User: How can a nanobody grip a helical surface where oily side chains lie among charged ones? The target is a bacterial DUF86 domain-containing protein.

Target sequence: MLGTGLRPIIGREELHQADRAKLIPHIEYLEKELPFFEIYEREIDWKVYQSQRSKRLEVERWIECLINTTLDISKMFLTIKGEEIPETSREVLFKTGSGIYDKEEEAEAFSELAKIRNTLAHRYLDIKWQDIKRFFQVVPKLYPAFLDYIKKELER

Starting nanobody: QVQLVESGGGLVQAGGSLRLSCAASGYTKVIIDMGWFRQAPGKEREGVAAMYSFTGSELYADSVKGRFTISRDKGKNTVYLQMDSLKPEDTATYYCAAEVATPGREIEIQWGQGTQVTVSS

This is the structural model for those sequences.
């Protein structure tokens, strides 16, 4: 495995070592799954989404797992920073994003990941498809900065 | 399907520099990360440096931090290893490697052929 034998560059705080140890695998998960964005965006349009059940379920599961991992990282990060964890997933993401992104519209877009995850539970393909397209639009805008910020904060 | 072609190895004196290149071809798979391993005679293969494809984040073995730098071109299919302040203990065969997947998807490791780096005292 390429990662075997390479040490993490992420720093530690002694009081939150368990939470920091959990963060590394979640960050690695995102790093290793996000490259599939290029294939999914290229190969799954509305026609494929509505007609090919296996590809539909695959991309939905991929998005759900990415968003759930993002939420887990956000909650663990807020805990490490000594912040209270808001009641809703949307509020967790907004609070986390407000510390990362300079523009409020980007923090709002980050919080919308919670809405997209909830939409994936619906049965109506056209409703889900609109949010899947939205997810594809925001991935390259939001995730590089999110991952860069979390890694840098863990080094402090 | 993904093929990795290494270049840039050679003989260099201690304190010198080399730059390795690894070009990936084959577009039916997703490259998850790319990096460099090395193996000296009588030793196990060890990781040297790697880069995540999506963010470009860099990972280094402790023994090379501050001396080696991984980078990539804008096309993202070629990674480079800049090796500075070379020491005799850096002498090894250097292998490019990539974790790759297809939809549906076992992750597999593709390896290059290896390029020899020899650092003389």
């Amino acid at each position: 495995m390429l990662g075997t034998g390479l040490r993490p560059i992420i720093g530690r705080e002694e009081l939150h070592q368990a939470d920091r140890a959990k963060l590394i695998p979640h960050i690695e998960y995102l790093e290793k799954e996000l490259p599939f964005f290029e294939i999914y965006e290229r190969e799954i349009d509305w026609k494929v989404y509505q007609s090919q059940r296996s590809k539909r379920l695959e991309v939905e599961r991929w998005i759900e797992c990415l968003i759930n991992t993002t939420l887990d990282i956000s909650k663990m990060f807020l805990t490490i920073k000594g912040e209270e964890i808001p009641e809703t997933s949307r509020e967790v993401l907004f609070k986390t994003g407000s510390g990362i992104y300079d523009k409020e519209e980007e923090a709002e877009a980050f919080s919308e990941l919670a809405k997209i995850r909830n939409t994936l539970a619906h049965r109506y393909l056209d409703i889900k498809w609109q949010d899947i397209k939205r997810f594809f639009q925001v991935v390259p805008k939001l995730y590089p900065a999110f991952l860069d910020y979390i890694k840098k904060e863990l080094e402090r | 399907q993904v093929q990795l072609v290494e270049s840039g190895g050679g003989l260099v004196q201690a304190g010198g520099s080399l730059r390795l290149s690894c070009a990936a071809s084959g577009y039916t798979k997703v490259i998850i990360d790319m990096g460099w391993f090395r193996q000296a005679p009588g030793k196990e293969r060890e990781g040297v440096a790697a880069m995540y494809s999506f963010t470009g984040s860099e990972l280094y073995a402790d023994s090379v931090k501050g001396r080696f730098t991984i980078s990539r071109d804008k096309g993202k299919n070629t990674v480079y290893l800049q090796m500075d302040s070379l020491k005799p203990e850096d002498t090894a065969t250097y292998y490019c490697a990539a974790e790759v997947a297809t939809p549906g998807r076992e992750i597999e490791i593709q390896w290059g052929q290896g390029t020899q780096v020899t650092v003389s005292s």

Expert: It has to cover the oily parts while giving nearby charges suitable partners. Every structure and binding outcome here is computed, not measured. Numbering runs sequentially along each chain, without an antibody scheme. Each variant's replacements are made in the binder and judged against the reference, the best design so far.

User: After D33E and S53M, how well does it bind?

Expert: Probably less well. The longer E33 forms a salt bridge with target R7 and hydrogen-bonds to target L6's backbone, while M53 finds no steady contact. The pose shifts, so the new bonds may cost fit elsewhere.

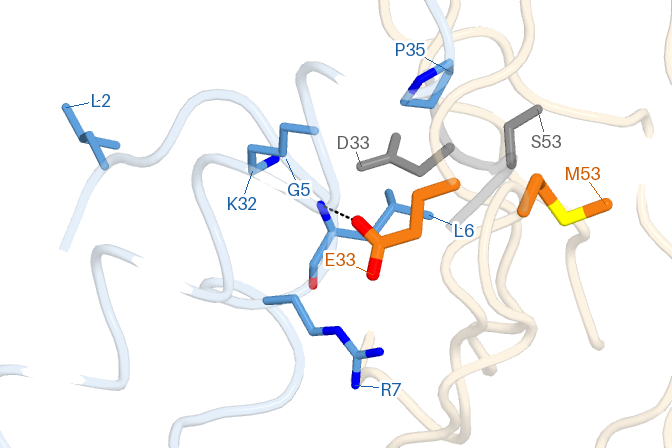
D33E and S53M near target L6, R7 and K32, with old side chains gray, new ones orange and target residues blue. These views use one predicted model apiece and draw its polar contacts as dashes; some don't hold up in repeat predictions, and the text doesn't count them.

User: Would an I32P, S57G variant lose grip?

Expert: Yes, badly, by prediction, and no reliable pose emerges. Binder I32 rests against target K32 and F36, and S57 hydrogen-bonds to target E31 and K151. Proline constrains the backbone and glycine lacks the hydroxyl, so either could be responsible.

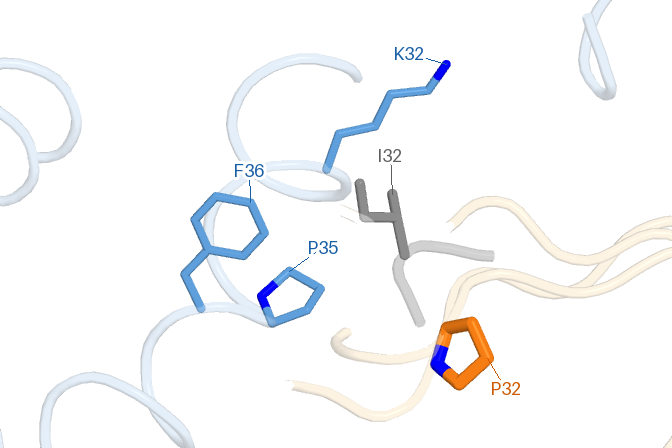
I32P, laid onto the reference pose, near target K32, P35 and F36.

User: What do I31G and D33E do to affinity?

Expert: They sharply reduce predicted affinity. Binder position 31 only grazes target P35 either way, and E33 now meets target G3. The binder shifts, losing I32's contact with target F36 and T55's hydrogen bond to target E31. Glycine may loosen CDR1.

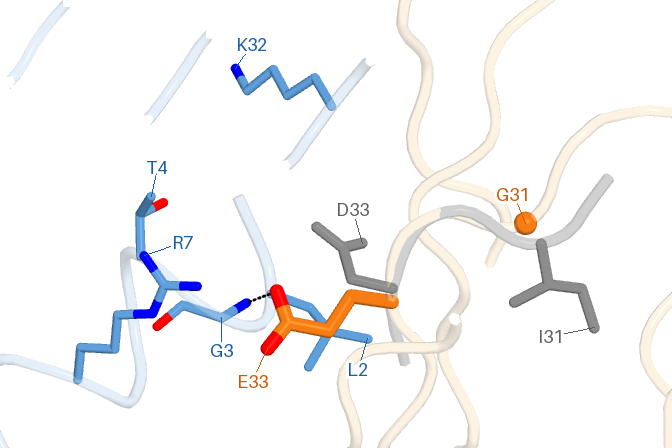
D33E and I31G near target G3, R7 and K32.

User: Does F54I weaken the hold?

Expert: Yes, the modelled hold is far weaker, with no dependable pose. In CDR2, F54 nestles among target L34, P35, V139, Y143 and P144. Isoleucine is also oily, but probably too short and branched to fill that pocket.

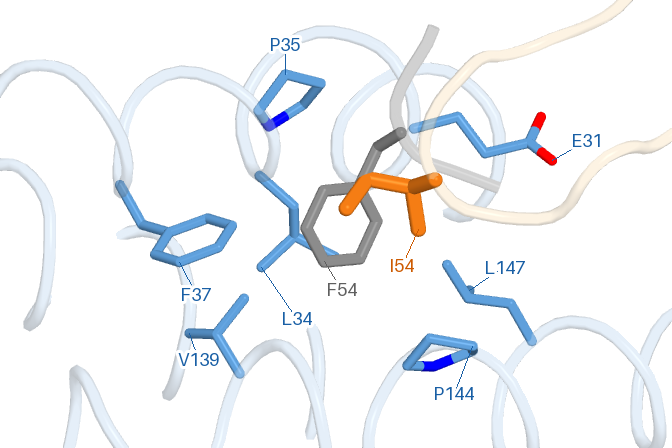
F54I near target L34, P35, V139 and P144.

User: How well does it bind after Y52R?

Expert: Probably far less well. Binder Y52 lies against target E31 and K32. Arginine pairs with E31 but brings positive charge close to K32, and T55 loses its bond to E31 as the pose moves. A neutral ring seems better suited beside these opposite charges.

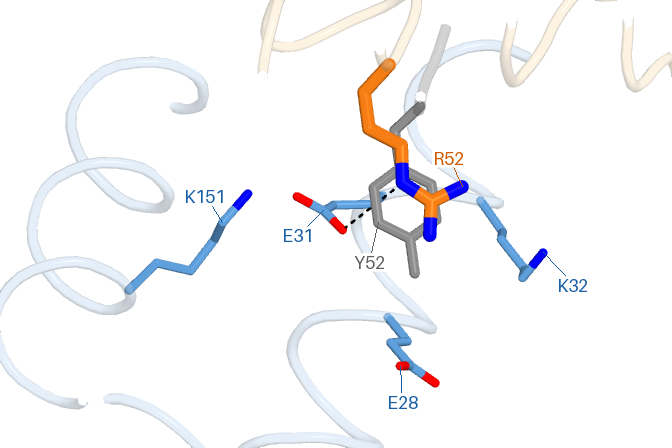
Y52R near target E31 and K32.

User: Would I31R with S57V loosen its grip?

Expert: Yes, the predicted grip is much looser, and the pose becomes uncertain. Valine cannot make S57's hydrogen bonds to target E31 and K151, while arginine adds charge at a position that only brushes target P35. Their effects cannot be separated.

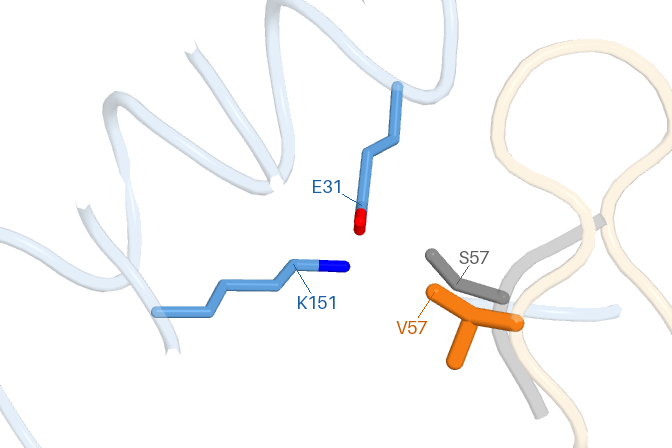
S57V near target E31 and K151.

User: How do V30K and G35I affect affinity?

Expert: Computed affinity falls steeply, leaving no convincing pose. Lysine puts a charge where binder V30 covers target P35 and I39. Binder G35 has no steady target contact, but isoleucine there might crowd the nanobody itself.

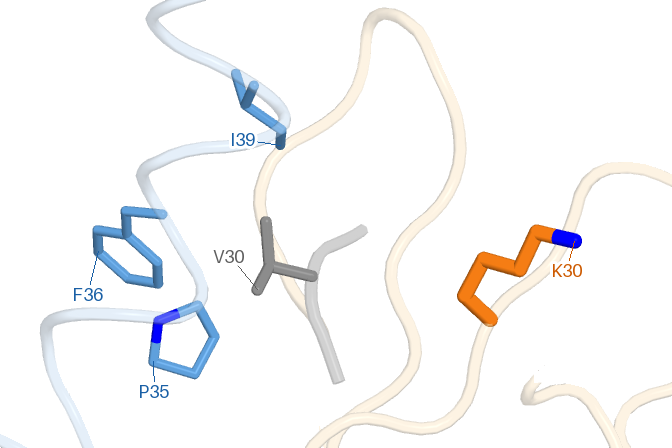
V30K, laid onto the reference pose, near target P35, F36 and I39.

User: Do E58T and A97N reduce the hold?

Expert: No, the predicted hold becomes firmer, and this variant is the new reference. Binder position 58 has no steady contact before or after, N97 only skims target L2, and R105 approaches the like charge of target K55. These contacts don't explain the gain.

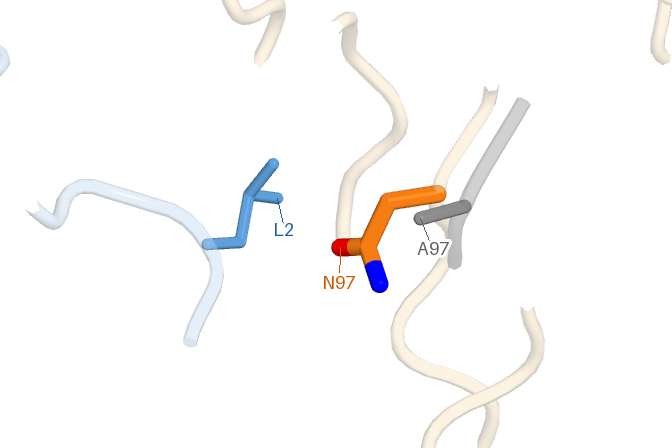
A97N near target L2.

User: After T55V and R105E, how does it bind?

Expert: Probably much less well. V55 touches target P144 and L147 but cannot keep threonine's hydrogen bond to target E31. In CDR3, R105 forms salt bridges with target E43 and E58, whereas glutamate makes no lasting contact, plausibly because those acids repel it.

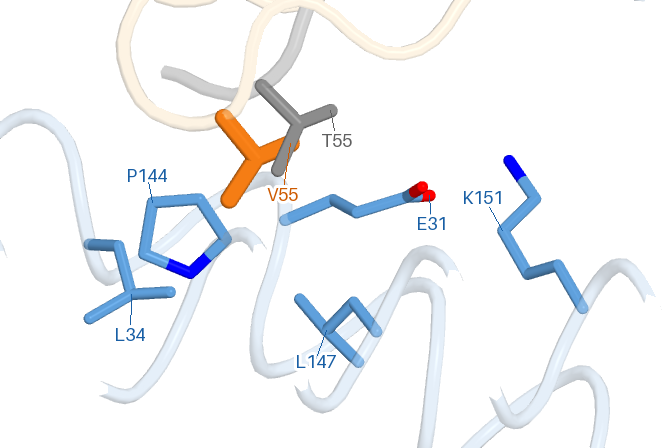
T55V near target E31, P144 and L147.

User: Would the S57Q variant lose grip?

Expert: Yes, its modelled grip loosens. Glutamine still touches target K151 but loses serine's hydrogen bond to it, and the pose shifts. Being polar seems insufficient here without the right length.

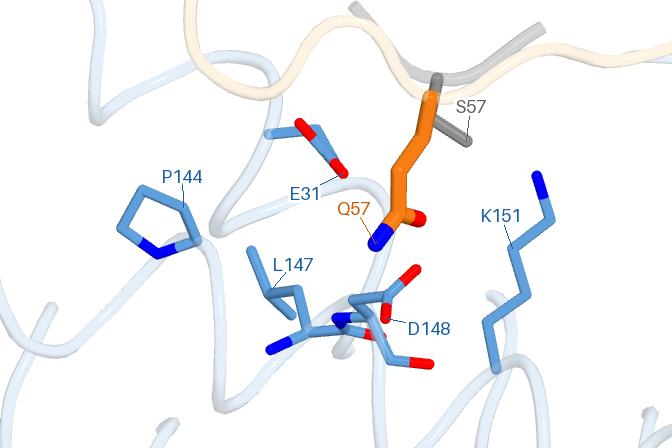
S57Q near target E31 and K151.

User: What does P103W do to affinity?

Expert: It raises predicted affinity, so this becomes the reference. Proline hardly reaches target I39 and E43. Tryptophan spreads across target I39, Y40, K55, E58 and V59 and hydrogen-bonds to E43, probably burying much more surface. In the shifted pose, binder G104's backbone bonds to target E58, and R105 pairs with target E33 instead of E43.

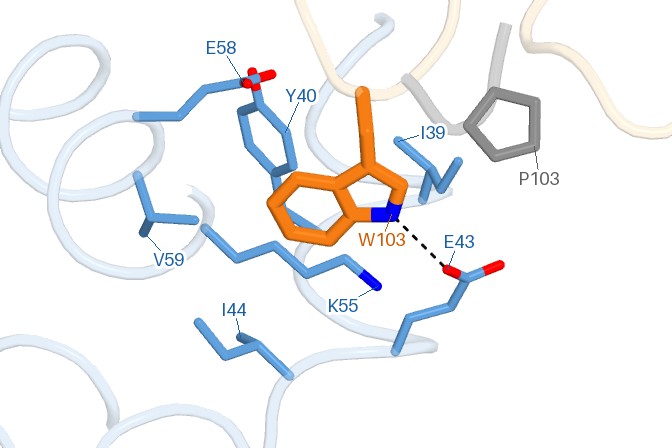
P103W, with the old binder laid onto the new pose, near target I39, Y40, E43, K55, E58 and V59.

User: Do S57R and R105N weaken the hold?

Expert: Yes, the expected hold is reduced. R57 gains a salt bridge to target E31 but trades serine's bond to target K151 for a likely repulsion. N105 hydrogen-bonds to target E58 but gives up the salt bridge to target E33. Binder W103 also slips off target I39 and Y40.

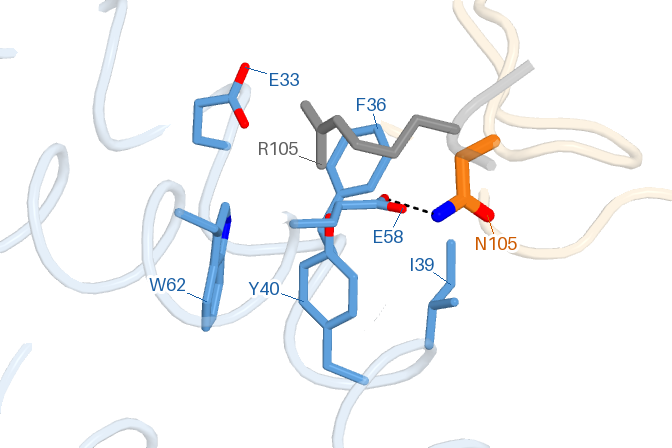
R105N near target E33, F36, I39, Y40 and E58.

User: How well does it bind with Y52N, T102F and R105Y?

Expert: Probably far less well. N52 bonds to target E31's backbone but loses the ring's packing against E31 and K32. F102 only grazes target F36, and Y105 cannot keep the salt bridge to target E33. Any of them could contribute.

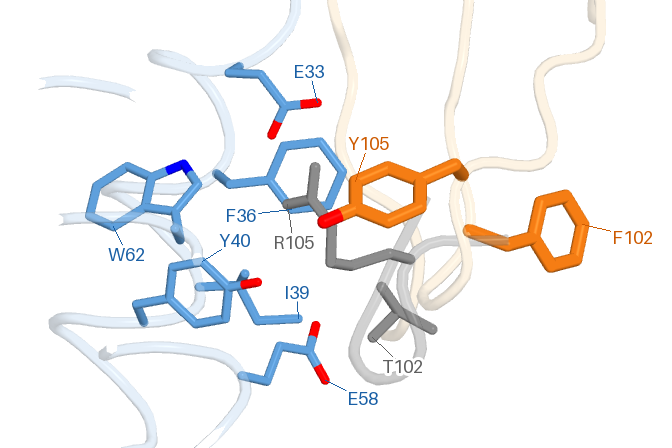
R105Y and T102F near target E33, F36, Y40 and E58.

User: Would the A101G variant lose grip?

Expert: No, predicted grip stays about the same, and the reference stands. Removing the methyl leaves little contact with target F36, and binder R105 loses its contacts with target F36 and Y40. These appear dispensable, or are offset somehow.

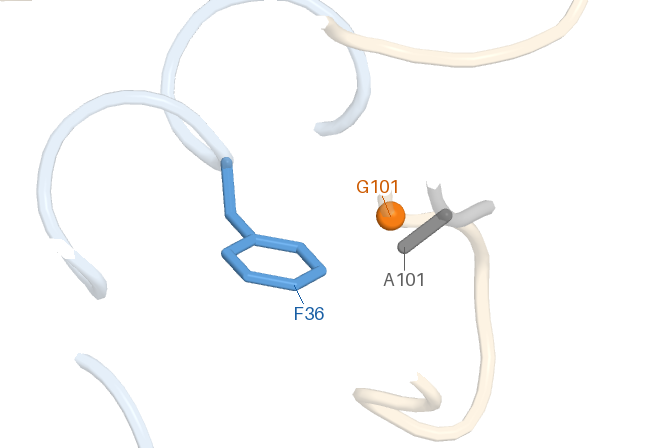
A101G near target F36.

User: What do N97A, A101G and I107D together do to affinity?

Expert: They raise computed affinity, and all three are kept. The restored A97 makes no steady contact, G101 and the previously distant position 107 just brush target F36, and binder F54 gains contact with target Y143. Since A101G alone changes little, the other replacements or the combination probably matter, though the contacts leave the reason unclear.

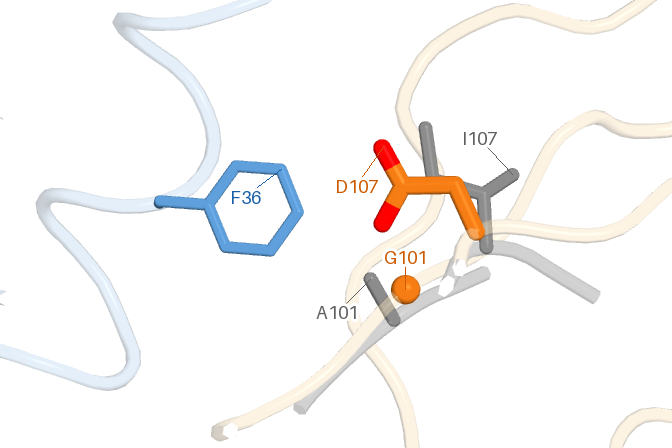
A101G and I107D near target F36.

User: Do F54L, L59F and T102S reduce the hold?

Expert: Yes, the predicted hold is greatly reduced. L54 keeps target L34, P35 and P144 but loses Y143 and L147. F59 picks up target G3, S102 remains marginal, and W103 loses its bond to target E43. An underfilled pocket would fit the F54I result, though leucine's effect isn't isolated.

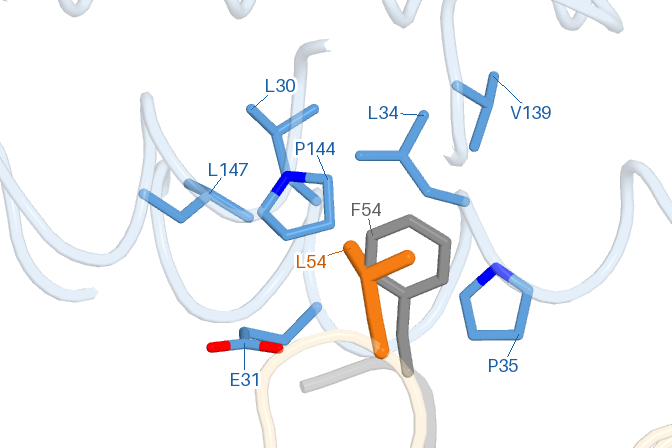
F54L near target L34, P35, P144 and L147.

User: Which design is best overall?

Expert: The one carrying E58T, A101G, P103W and I107D. It is predicted to bind far better than the start, with a confidently modelled interface.

Final sequence: QVQLVESGGGLVQAGGSLRLSCAASGYTKVIIDMGWFRQAPGKEREGVAAMYSFTGSTLYADSVKGRFTISRDKGKNTVYLQMDSLKPEDTATYYCAAEVGTWGREDEIQWGQGTQVTVSS

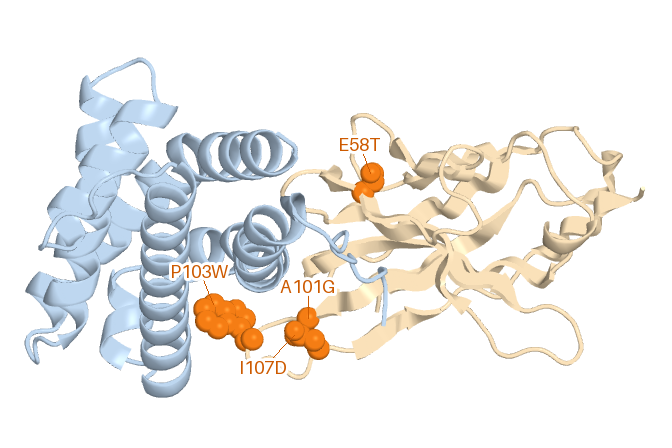
The final complex, with the target pale blue, the binder pale orange and side chains that differ from the start as orange spheres.

User: So what does this target want from a binder?

Expert: The predictions favor two aromatic anchors: binder F54 in the pocket of target L34, P35, Y143, P144 and L147, and W103 against target I39, Y40 and V59, bonded to E43. Between them, oily binder V30 and I32 cover target P35, F36 and I39.

Around target E31, K32 and K151, they favor a neutral ring at binder 52 and small hydroxyl side chains at 55 and 57. Binder D33 and E99 pair with target K32, and R105 with target E33, although the evidence for keeping those charges comes only from contacts and combined replacements.

They argue against smaller aliphatic residues at binder 54, longer side chains at 57, and arginine where a salt bridge to target E31 also brings it close to a lysine.